The starting design was a 72-residue minibinder that laid two helices against its target, a thioredoxin-dependent peroxiredoxin from a Phycisphaeraceae bacterium. All structures and outcomes here were computed from predictions of the interface, and none was measured.

Target sequence: MEASFRQSIHLEYLTAMTEAVLTERETPLAVGDIAPDFTLPDQDKNDVTLSELLKKGEVVLCFFPLAFSPICSTEMTCITEDLDKYAGNGATVLGISADSFFTLKAWAEQLGLKQTLLADMHRKVAKAYGMYFEPLNISGRGTFVIGTDGKVKWAQVRELGDGMDREEVLAAVAG

Starting binder sequence: MEFSEESEEEFIEELIEFLEELEVSPSQAFAKFLQVIGISKDNYELIRKMQLFKQELFEKTDEIIAELEELQ

A model of the two together, with the target as the first chain:
């Protein structure tokens, strides 16, 4: 009975993650929602899969609109400066935008960014997370902390001009 | 003009680097342009068209790079 219940919950979660990657949302994910699984290339064209990272610890997924823009550059530089603090909490930090991996690599080299940056070039992950900003064909700005159970533990969606608060995000992984 | 296998590999590598730069430069210029004019509802349509253009440019560039890599 208990093993069957646990297997049913696990299968439902895996099925929902697969289907959610293919399913668009109009509103951002909320705390407690199942985070859709995905595989995307990083700036070095290496495939990164959310469910594989979650085996190691929590994931901080930072959607941003545009590489090379001032607010995005400040956000990603702050994340690079804080990487040891995220790692100290067992968390992996990912930046994600609709920029190509060519653009993300050039940007990361220019600024000395050390975190993984994901190229959501077809906007599929942004759409699945309710972070697609259709009027501009870009990702909006927001941060999700995803627990090892695959659920959103903490979320903050912001206006395009409102950069992340580094202390709030760090507190979310520590809690 | 050299026709050695080594010279052909160097030429292909330089061409790939050029194509990568061709995709990157519009992204940098676009971000600087947006910094100057700002983002507002009055320019959403233009910004959207520029984003669609960049997406298409990437797709074509990546396709050509893949073909060049097969020549090696």
């Amino acid at each position: 009975m208990e093993a069957s219940f646990r297997q049913s919950i696990h299968l439902e979660y895996l099925t929902a993650m697969t289907e959610a990657v293919l399913t668009e949302r109009e509103t951002p994910l909320a705390v407690g929602d199942i985070a859709p699984d995905f595989t995307l290339p990083d700036q070095d064209k290496n495939d990164v899969t959310l469910s594989e990272l979650l085996k190691k610890g929590e994931v901080v997924l930072c959607f941003f609109p545009l590489a090379f823009s001032p607010i995005c550059s400040t956000e990603m530089t702050c994340i690079t400066e804080d990487l040891d603090k995220y790692a100290g909490n067992g968390a992996t930090v990912l930046g994600i935008s609709a920029d190509s991996f060519f653009t993300l690599k050039a940007w990361a080299e220019q600024l000395g960014l050390k975190q993984t940056l994901l190229a959501d070039m077809h906007r599929k992950v942004a759409k699945a997370y309710g972070m697609y900003f259709e009027p501009l064909n870009i990702s909006g700005r927001g941060t999700f902390v995803i627990g090892t159970d695959g659920k959103v533990k903490w979320a903050q969606v912001r206006e395009l001009g409102d950069g992340m608060d580094r202390e709030e995000v760090l507190a979310a992984v520590a809690g | 003009m050299e026709f050695s296998e080594e010279s052909e590999e160097e030429f292909i590598e330089e061409l790939i680097e050029f194509l990568e730069e061709l995709e990157v430069s519009p992204s940098q210029a676009f971000a600087k342009f947006l910094q100057v004019i700002g983002i507002s509802k009055d320019n959403y349509e233009l910004i959207r068209k520029m984003q669609l253009f960049k997406q298409e440019l990437f797709e074509k560039t990546d396709e050509i790079i893949a073909e060049l890599e097969e020549l090696q």

The binder's first helix covered two aromatic residues of the target, Phe68 and Phe102, and hydrogen-bonded to Ser100 and Thr103. Its second helix followed the target loop from Phe133 to Ile138, then reached Met121, Phe101 and Phe102. Each round made substitutions in the incumbent, the best design up to that point.

Round 1 changed Ala31 to Val and Tyr44 to Val, giving what was predicted to be a far worse binder. Ala31, in the first helix, had rested on target Phe68, while Tyr44, in the second, had spanned target Phe133, Pro135 and Leu136. The variant could not be placed reliably on the target. Crowding at one site and lost coverage at the other were both plausible, but this pair could not separate them.

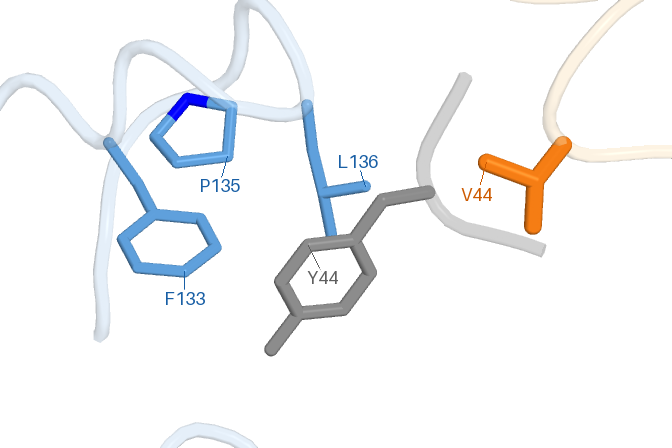
Tyr44 to Val on the incumbent's pose, with the old side chain in gray, the new one in orange, and target Phe133, Pro135 and Leu136 in blue. Here and below, any dashes link polar atoms that lie close in one sampled model; only those that persist from model to model count as bonds in the text.

When round 2 changed Gln35 to Glu, predicted affinity fell sharply. This first-helix glutamine had lain against target Pro70, and no dependable pose emerged without it. The two side chains are nearly the same shape, which suggested that a negative charge was unwelcome there.

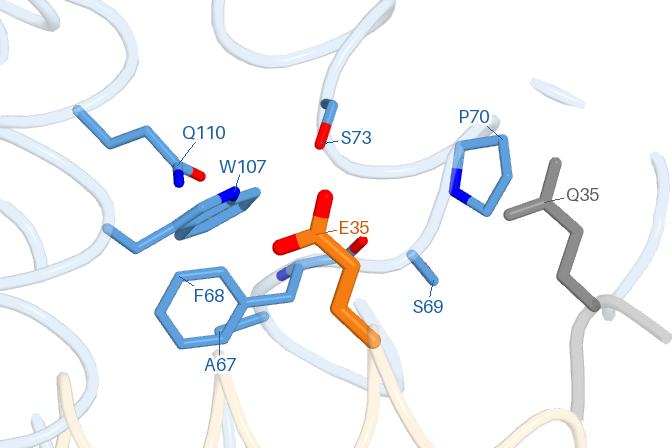
Gln35 to Glu on the incumbent's pose, near target Phe68, Ser69 and Pro70.

In round 3, modelling indicated that Ile47 to Met greatly weakened the interface. Ile47 had met target Leu136 from the second helix, and the variant's placement was uncertain. Both residues are hydrophobic, so the branched, less flexible shape of isoleucine may have mattered.

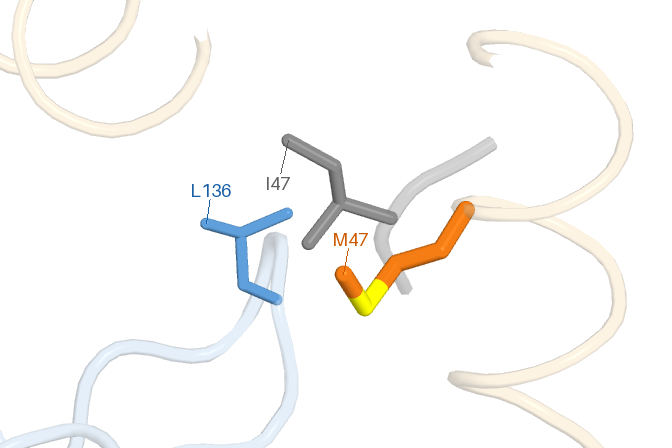
Ile47 to Met beside target Leu136.

Round 4 combined Ile39 to Val with Arg48 to Lys, yielding a better predicted binder that became the incumbent. Position 39, in the binder's connecting loop, only grazed target Leu136 with either residue. In the second helix, Lys48 kept arginine's salt bridge to target Glu134 and its contact with Leu136, gave up the hydrogen bond to the Glu134 backbone, and leaned on Pro135 in place of Asn137. Binder Gln55 also lost its hydrogen bond to the backbone of target Met121. The charge pairing survived, but the contacts did not explain the gain, and neither substitution could take sole credit.

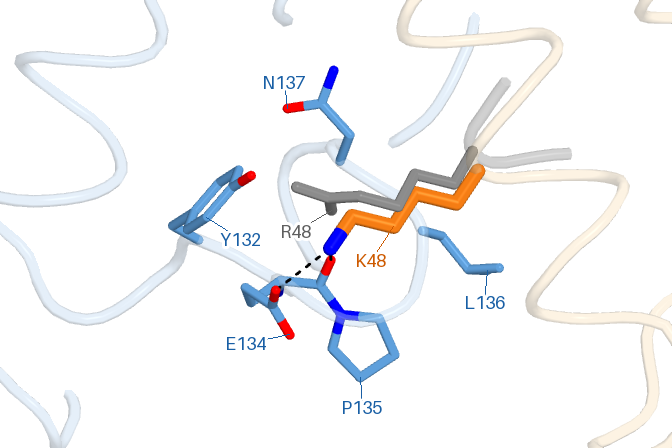
Arg48 to Lys alongside target Glu134, Pro135, Leu136 and Asn137.

With Gln28 to Asp and Leu52 to Phe in round 5, expected affinity dropped steeply. Gln28 had contacted target Phe68 from the first helix, whereas Leu52 in the second had only brushed target Asn137. The prediction settled on no clear arrangement. A short, charged side chain beside an aromatic ring could have been responsible, as could the added bulk at position 52.

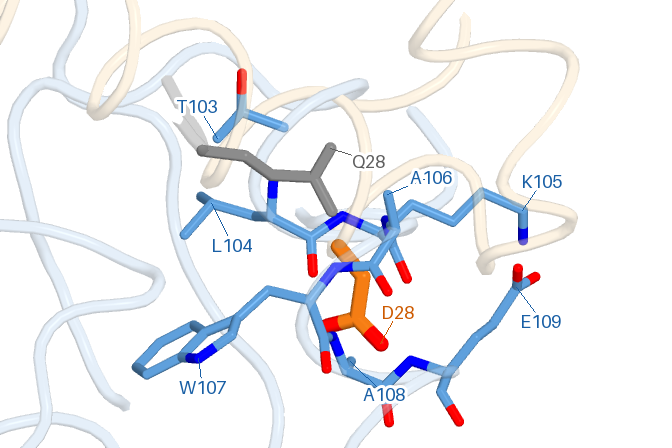
Gln28 to Asp on the incumbent's pose, with target Thr103, Ala106 and Trp107.

Round 6 tested Ala31 to Val alone, and the modelled interface was much weaker. Alanine had fitted its single methyl group against target Phe68, and the valine variant had no trustworthy pose. A branched side chain may have been too bulky for that spot, and valine also suits a helix less well.

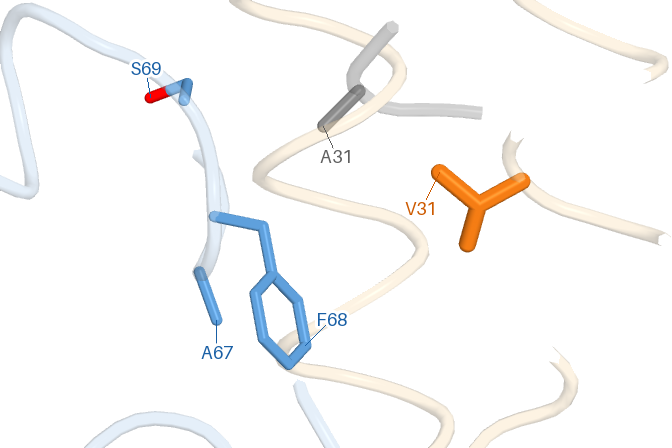
Ala31 to Val on the incumbent's pose, next to target Ala67, Phe68 and Ser69.

Round 7, Gln51 to Lys, produced a far poorer binder by prediction. In the incumbent, this second-helix glutamine sat against target Ile138. The variant could not be positioned with confidence, perhaps because a longer, positively charged side chain did not fit where a neutral amide had.

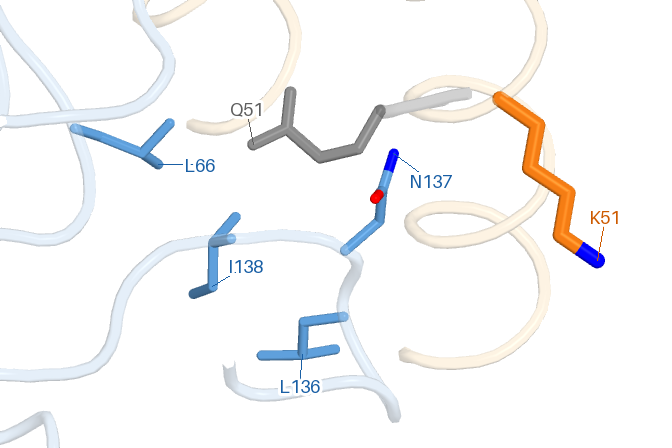
Gln51 to Lys on the incumbent's pose, near target Leu136, Asn137 and Ile138.

When round 8 introduced Glu23 to Tyr, predicted affinity roughly held, and the incumbent stayed. From the first helix, tyrosine still touched target Phe102 and kept a backbone hydrogen bond to Thr103, but it replaced the hydrogen bond to Ser100 with simple packing. Binder Val24 lost contact with target Phe102, and binder Ser27 lost both its packing and its hydrogen bond with target Thr103. The ring's broad surface may have offset these losses.

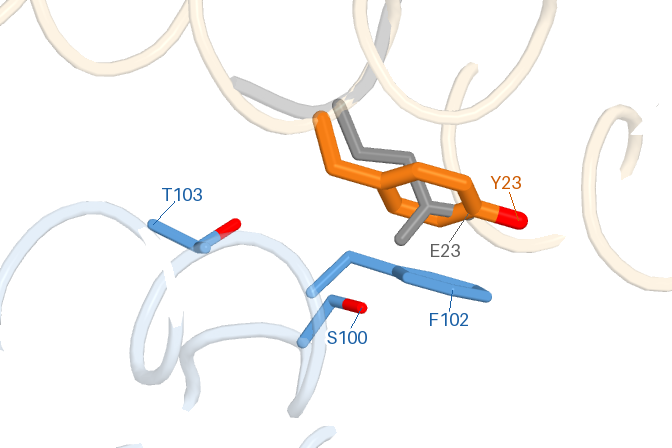
Glu23 to Tyr with target Ser100, Phe102 and Thr103.

In round 9, the calculation indicated that Glu20 to Lys strengthened the interface, and Lys20 joined Val39 and Lys48 in the incumbent. Both side chains lay against target Phe102 from the first helix, while binder Phe30 lost a contact with target Leu66. Lysine's long aliphatic stem and positive tip may suit an aromatic ring better than a carboxylate does, although no new contact accounted for the gain.

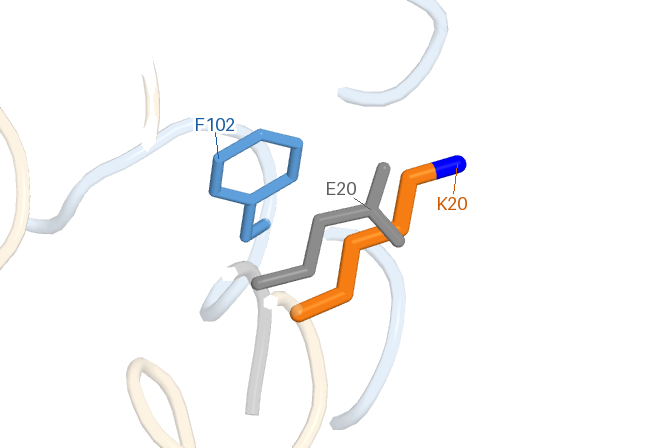
Glu20 to Lys beside target Phe102.

Round 10 paired Ala31 to Val with Tyr44 to Ile, and the result was expected to bind far worse. Val31 reached target Leu66 and Ser69 as well as Phe68, while Ile44 kept target Pro135 and Leu136 but lost Phe133. Among other shifts, binder Gln51 gained a hydrogen bond to the backbone of target Leu136, and binder Val24 and Lys48 came away from target Phe102 and Leu136, respectively. Valine's extra contacts may therefore have reflected crowding more than a better fit.

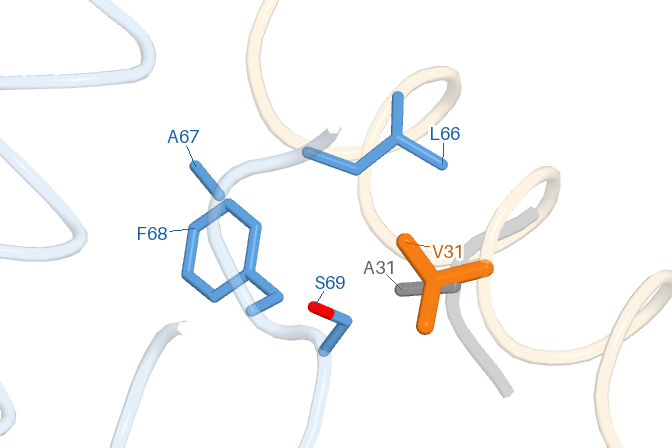
Ala31 to Val among target Leu66, Ala67, Phe68 and Ser69.

Once round 11 had changed Lys20 to Met and Asp62 to Glu, computed affinity fell a long way. Met20 still rested on target Phe102. In the second helix, Asp62 had skimmed target Lys45, Phe101 and Phe102, whereas Glu62 skimmed only Phe101. Binder Phe30 regained target Leu66. Such modest changes did not explain so large a drop, though losing the positive charge at position 20 may have contributed.

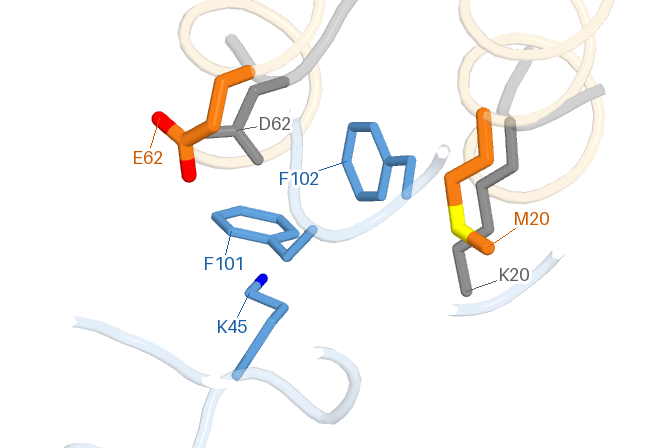
Asp62 to Glu and Lys20 to Met, with target Lys45, Phe101 and Phe102.

In round 12, Val39 to Ile and Phe58 to Asn left the modelled interface about as strong as before, and neither was kept. Position 39 remained at the edge of target Leu136. Phe58, in the second helix, had covered target Ser100, Phe101, Phe102 and Met121, of which asparagine retained only Ser100. Binder Val24 and Ser27 also lost some packing. However, binder Glu59 now touched and hydrogen-bonded to target His122, which may have compensated.

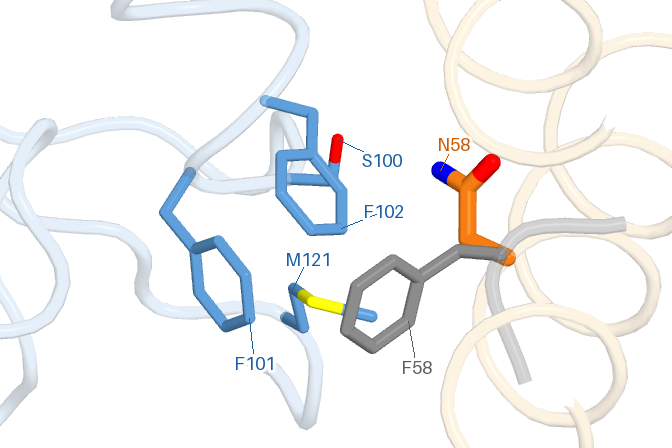
Phe58 to Asn with target Ser100, Phe101, Phe102 and Met121.

Round 13 brought Lys20 to Gln and Glu45 to Lys, making a worse predicted binder. Gln20 stayed on target Phe102, and position 45 in the second helix had no consistent target contact either way. Binder Lys48 and Glu59 gained hydrogen bonds to the target's Glu134 backbone and His122, respectively, but binder Glu23 and Ser27 lost theirs to target Thr103. The decline fitted a preference for lysine at position 20, although the charge reversal at 45 could have acted indirectly.

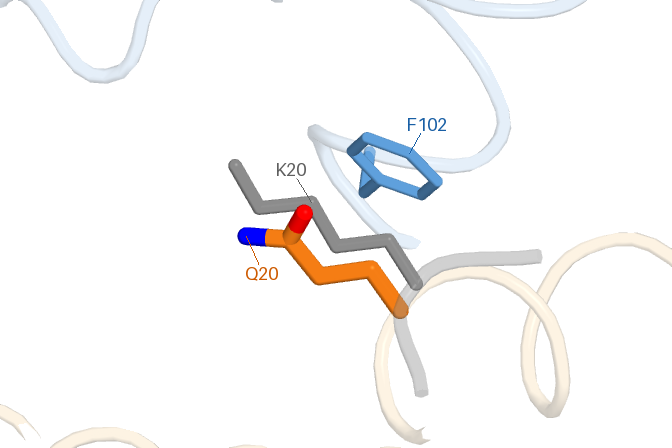
Lys20 to Gln beside target Phe102.

When round 14 put Gln51 to Lys into the newer incumbent, predicted affinity again fell heavily. Glutamine had been touching both target Asn137 and Ile138, and lysine left the pose unresolved. Seeing this in two backgrounds supported the idea that this part of the target loop accommodated lysine poorly.

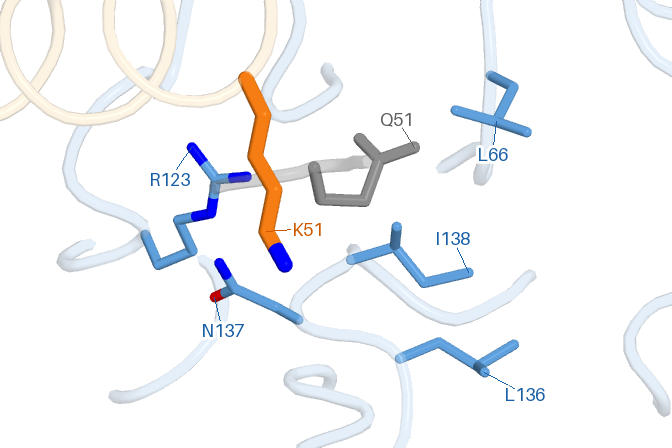
Gln51 to Lys on the incumbent's pose, with target Arg123, Asn137 and Ile138.

Modelling in round 15 showed Tyr44 to Ile, on its own, weakening the interface severely. As in round 10, isoleucine held target Pro135 and Leu136 but fell short of Phe133. Binder Glu23 and Val24 also slipped off target Phe102, and new contacts from binder Phe30 and Val39 did not make up the difference. Tyrosine's long aromatic side chain probably helped to seat the whole binder.

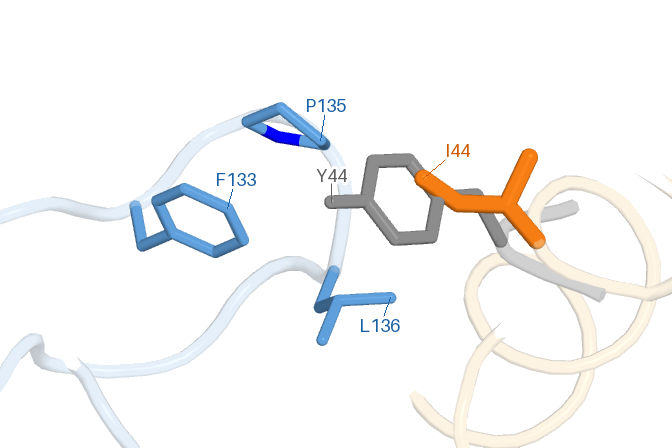
Tyr44 to Ile against target Phe133, Pro135 and Leu136.

Round 16 changed Ser27 to Leu and Leu52 to Tyr, for a much worse binder in the prediction. Ser27 had nestled against target Phe68 and Thr103 from the first helix, hydrogen-bonding to the latter, while Leu52 had scarcely reached target Asn137. No reliable complex emerged. Leucine is larger than serine and its side chain cannot hydrogen-bond, but an aromatic residue at 52 was also a suspect, as in round 5.

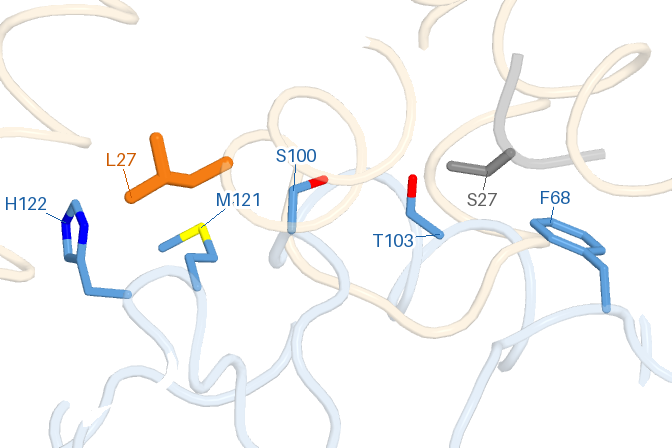
Ser27 to Leu on the incumbent's pose, near target Phe68, Ser100 and Thr103.

With Lys20 to Asp and Lys48 to Leu in round 17, expected affinity plunged. The binder's position on the target became uncertain. Leucine could not replace the salt bridge from Lys48 to target Glu134, and aspartate returned a negative charge to the site facing target Phe102. Either or both may have caused the loss.

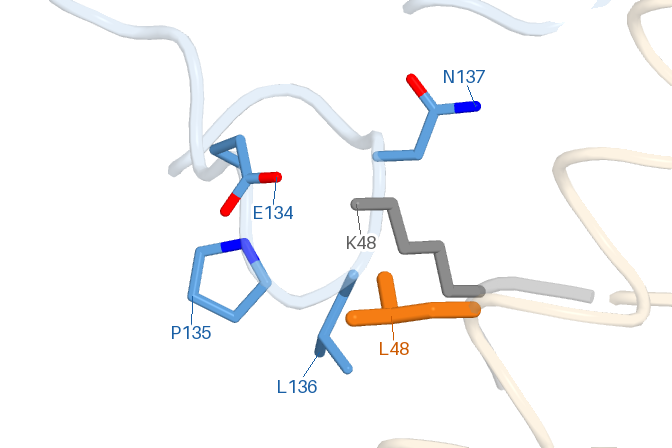
Lys48 to Leu on the incumbent's pose, alongside target Glu134, Pro135, Leu136 and Asn137.

The best design overall was the incumbent from round 9, which carried Glu20 to Lys, Ile39 to Val and Arg48 to Lys. It had a confidently modelled interface and was predicted to bind far better than the starting design.

Final binder sequence: MEFSEESEEEFIEELIEFLKELEVSPSQAFAKFLQVIGVSKDNYELIKKMQLFKQELFEKTDEIIAELEELQ

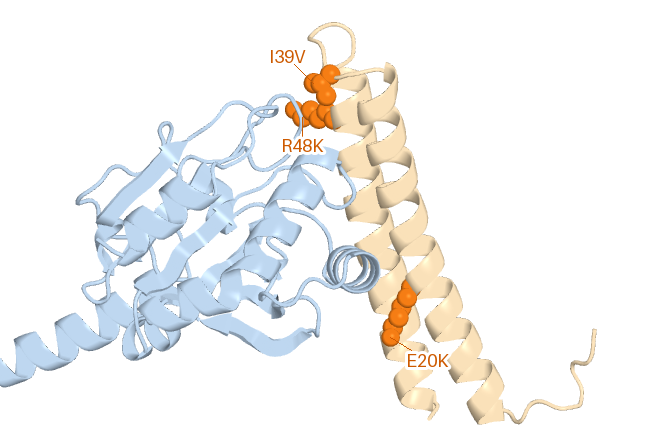
The whole final complex, with the target in pale blue, the binder in pale orange, and side chains that differ from the start as orange spheres.

The predictions favored a binder that covered target Phe68 and Phe102 with one helix and held the loop from Phe133 to Ile138 with the other. On the first helix, that meant lysine at 20, a small alanine at 31 and a neutral glutamine at 35. On the second, it meant an aromatic tyrosine at 44, a branched isoleucine at 47 and glutamine at 51. Paired substitutions gave less direct support for a small hydrogen-bonding residue at 27, glutamine at 28 and a positive charge at 48 facing target Glu134. Position 23 tolerated tyrosine, and position 58 tolerated asparagine when accompanied by Ile39. The clearest things to avoid in the binder were valine at 31, glutamate at 35, isoleucine at 44, methionine at 47 and lysine at 51, while aromatic residues at 52 remained suspect but were never tested alone.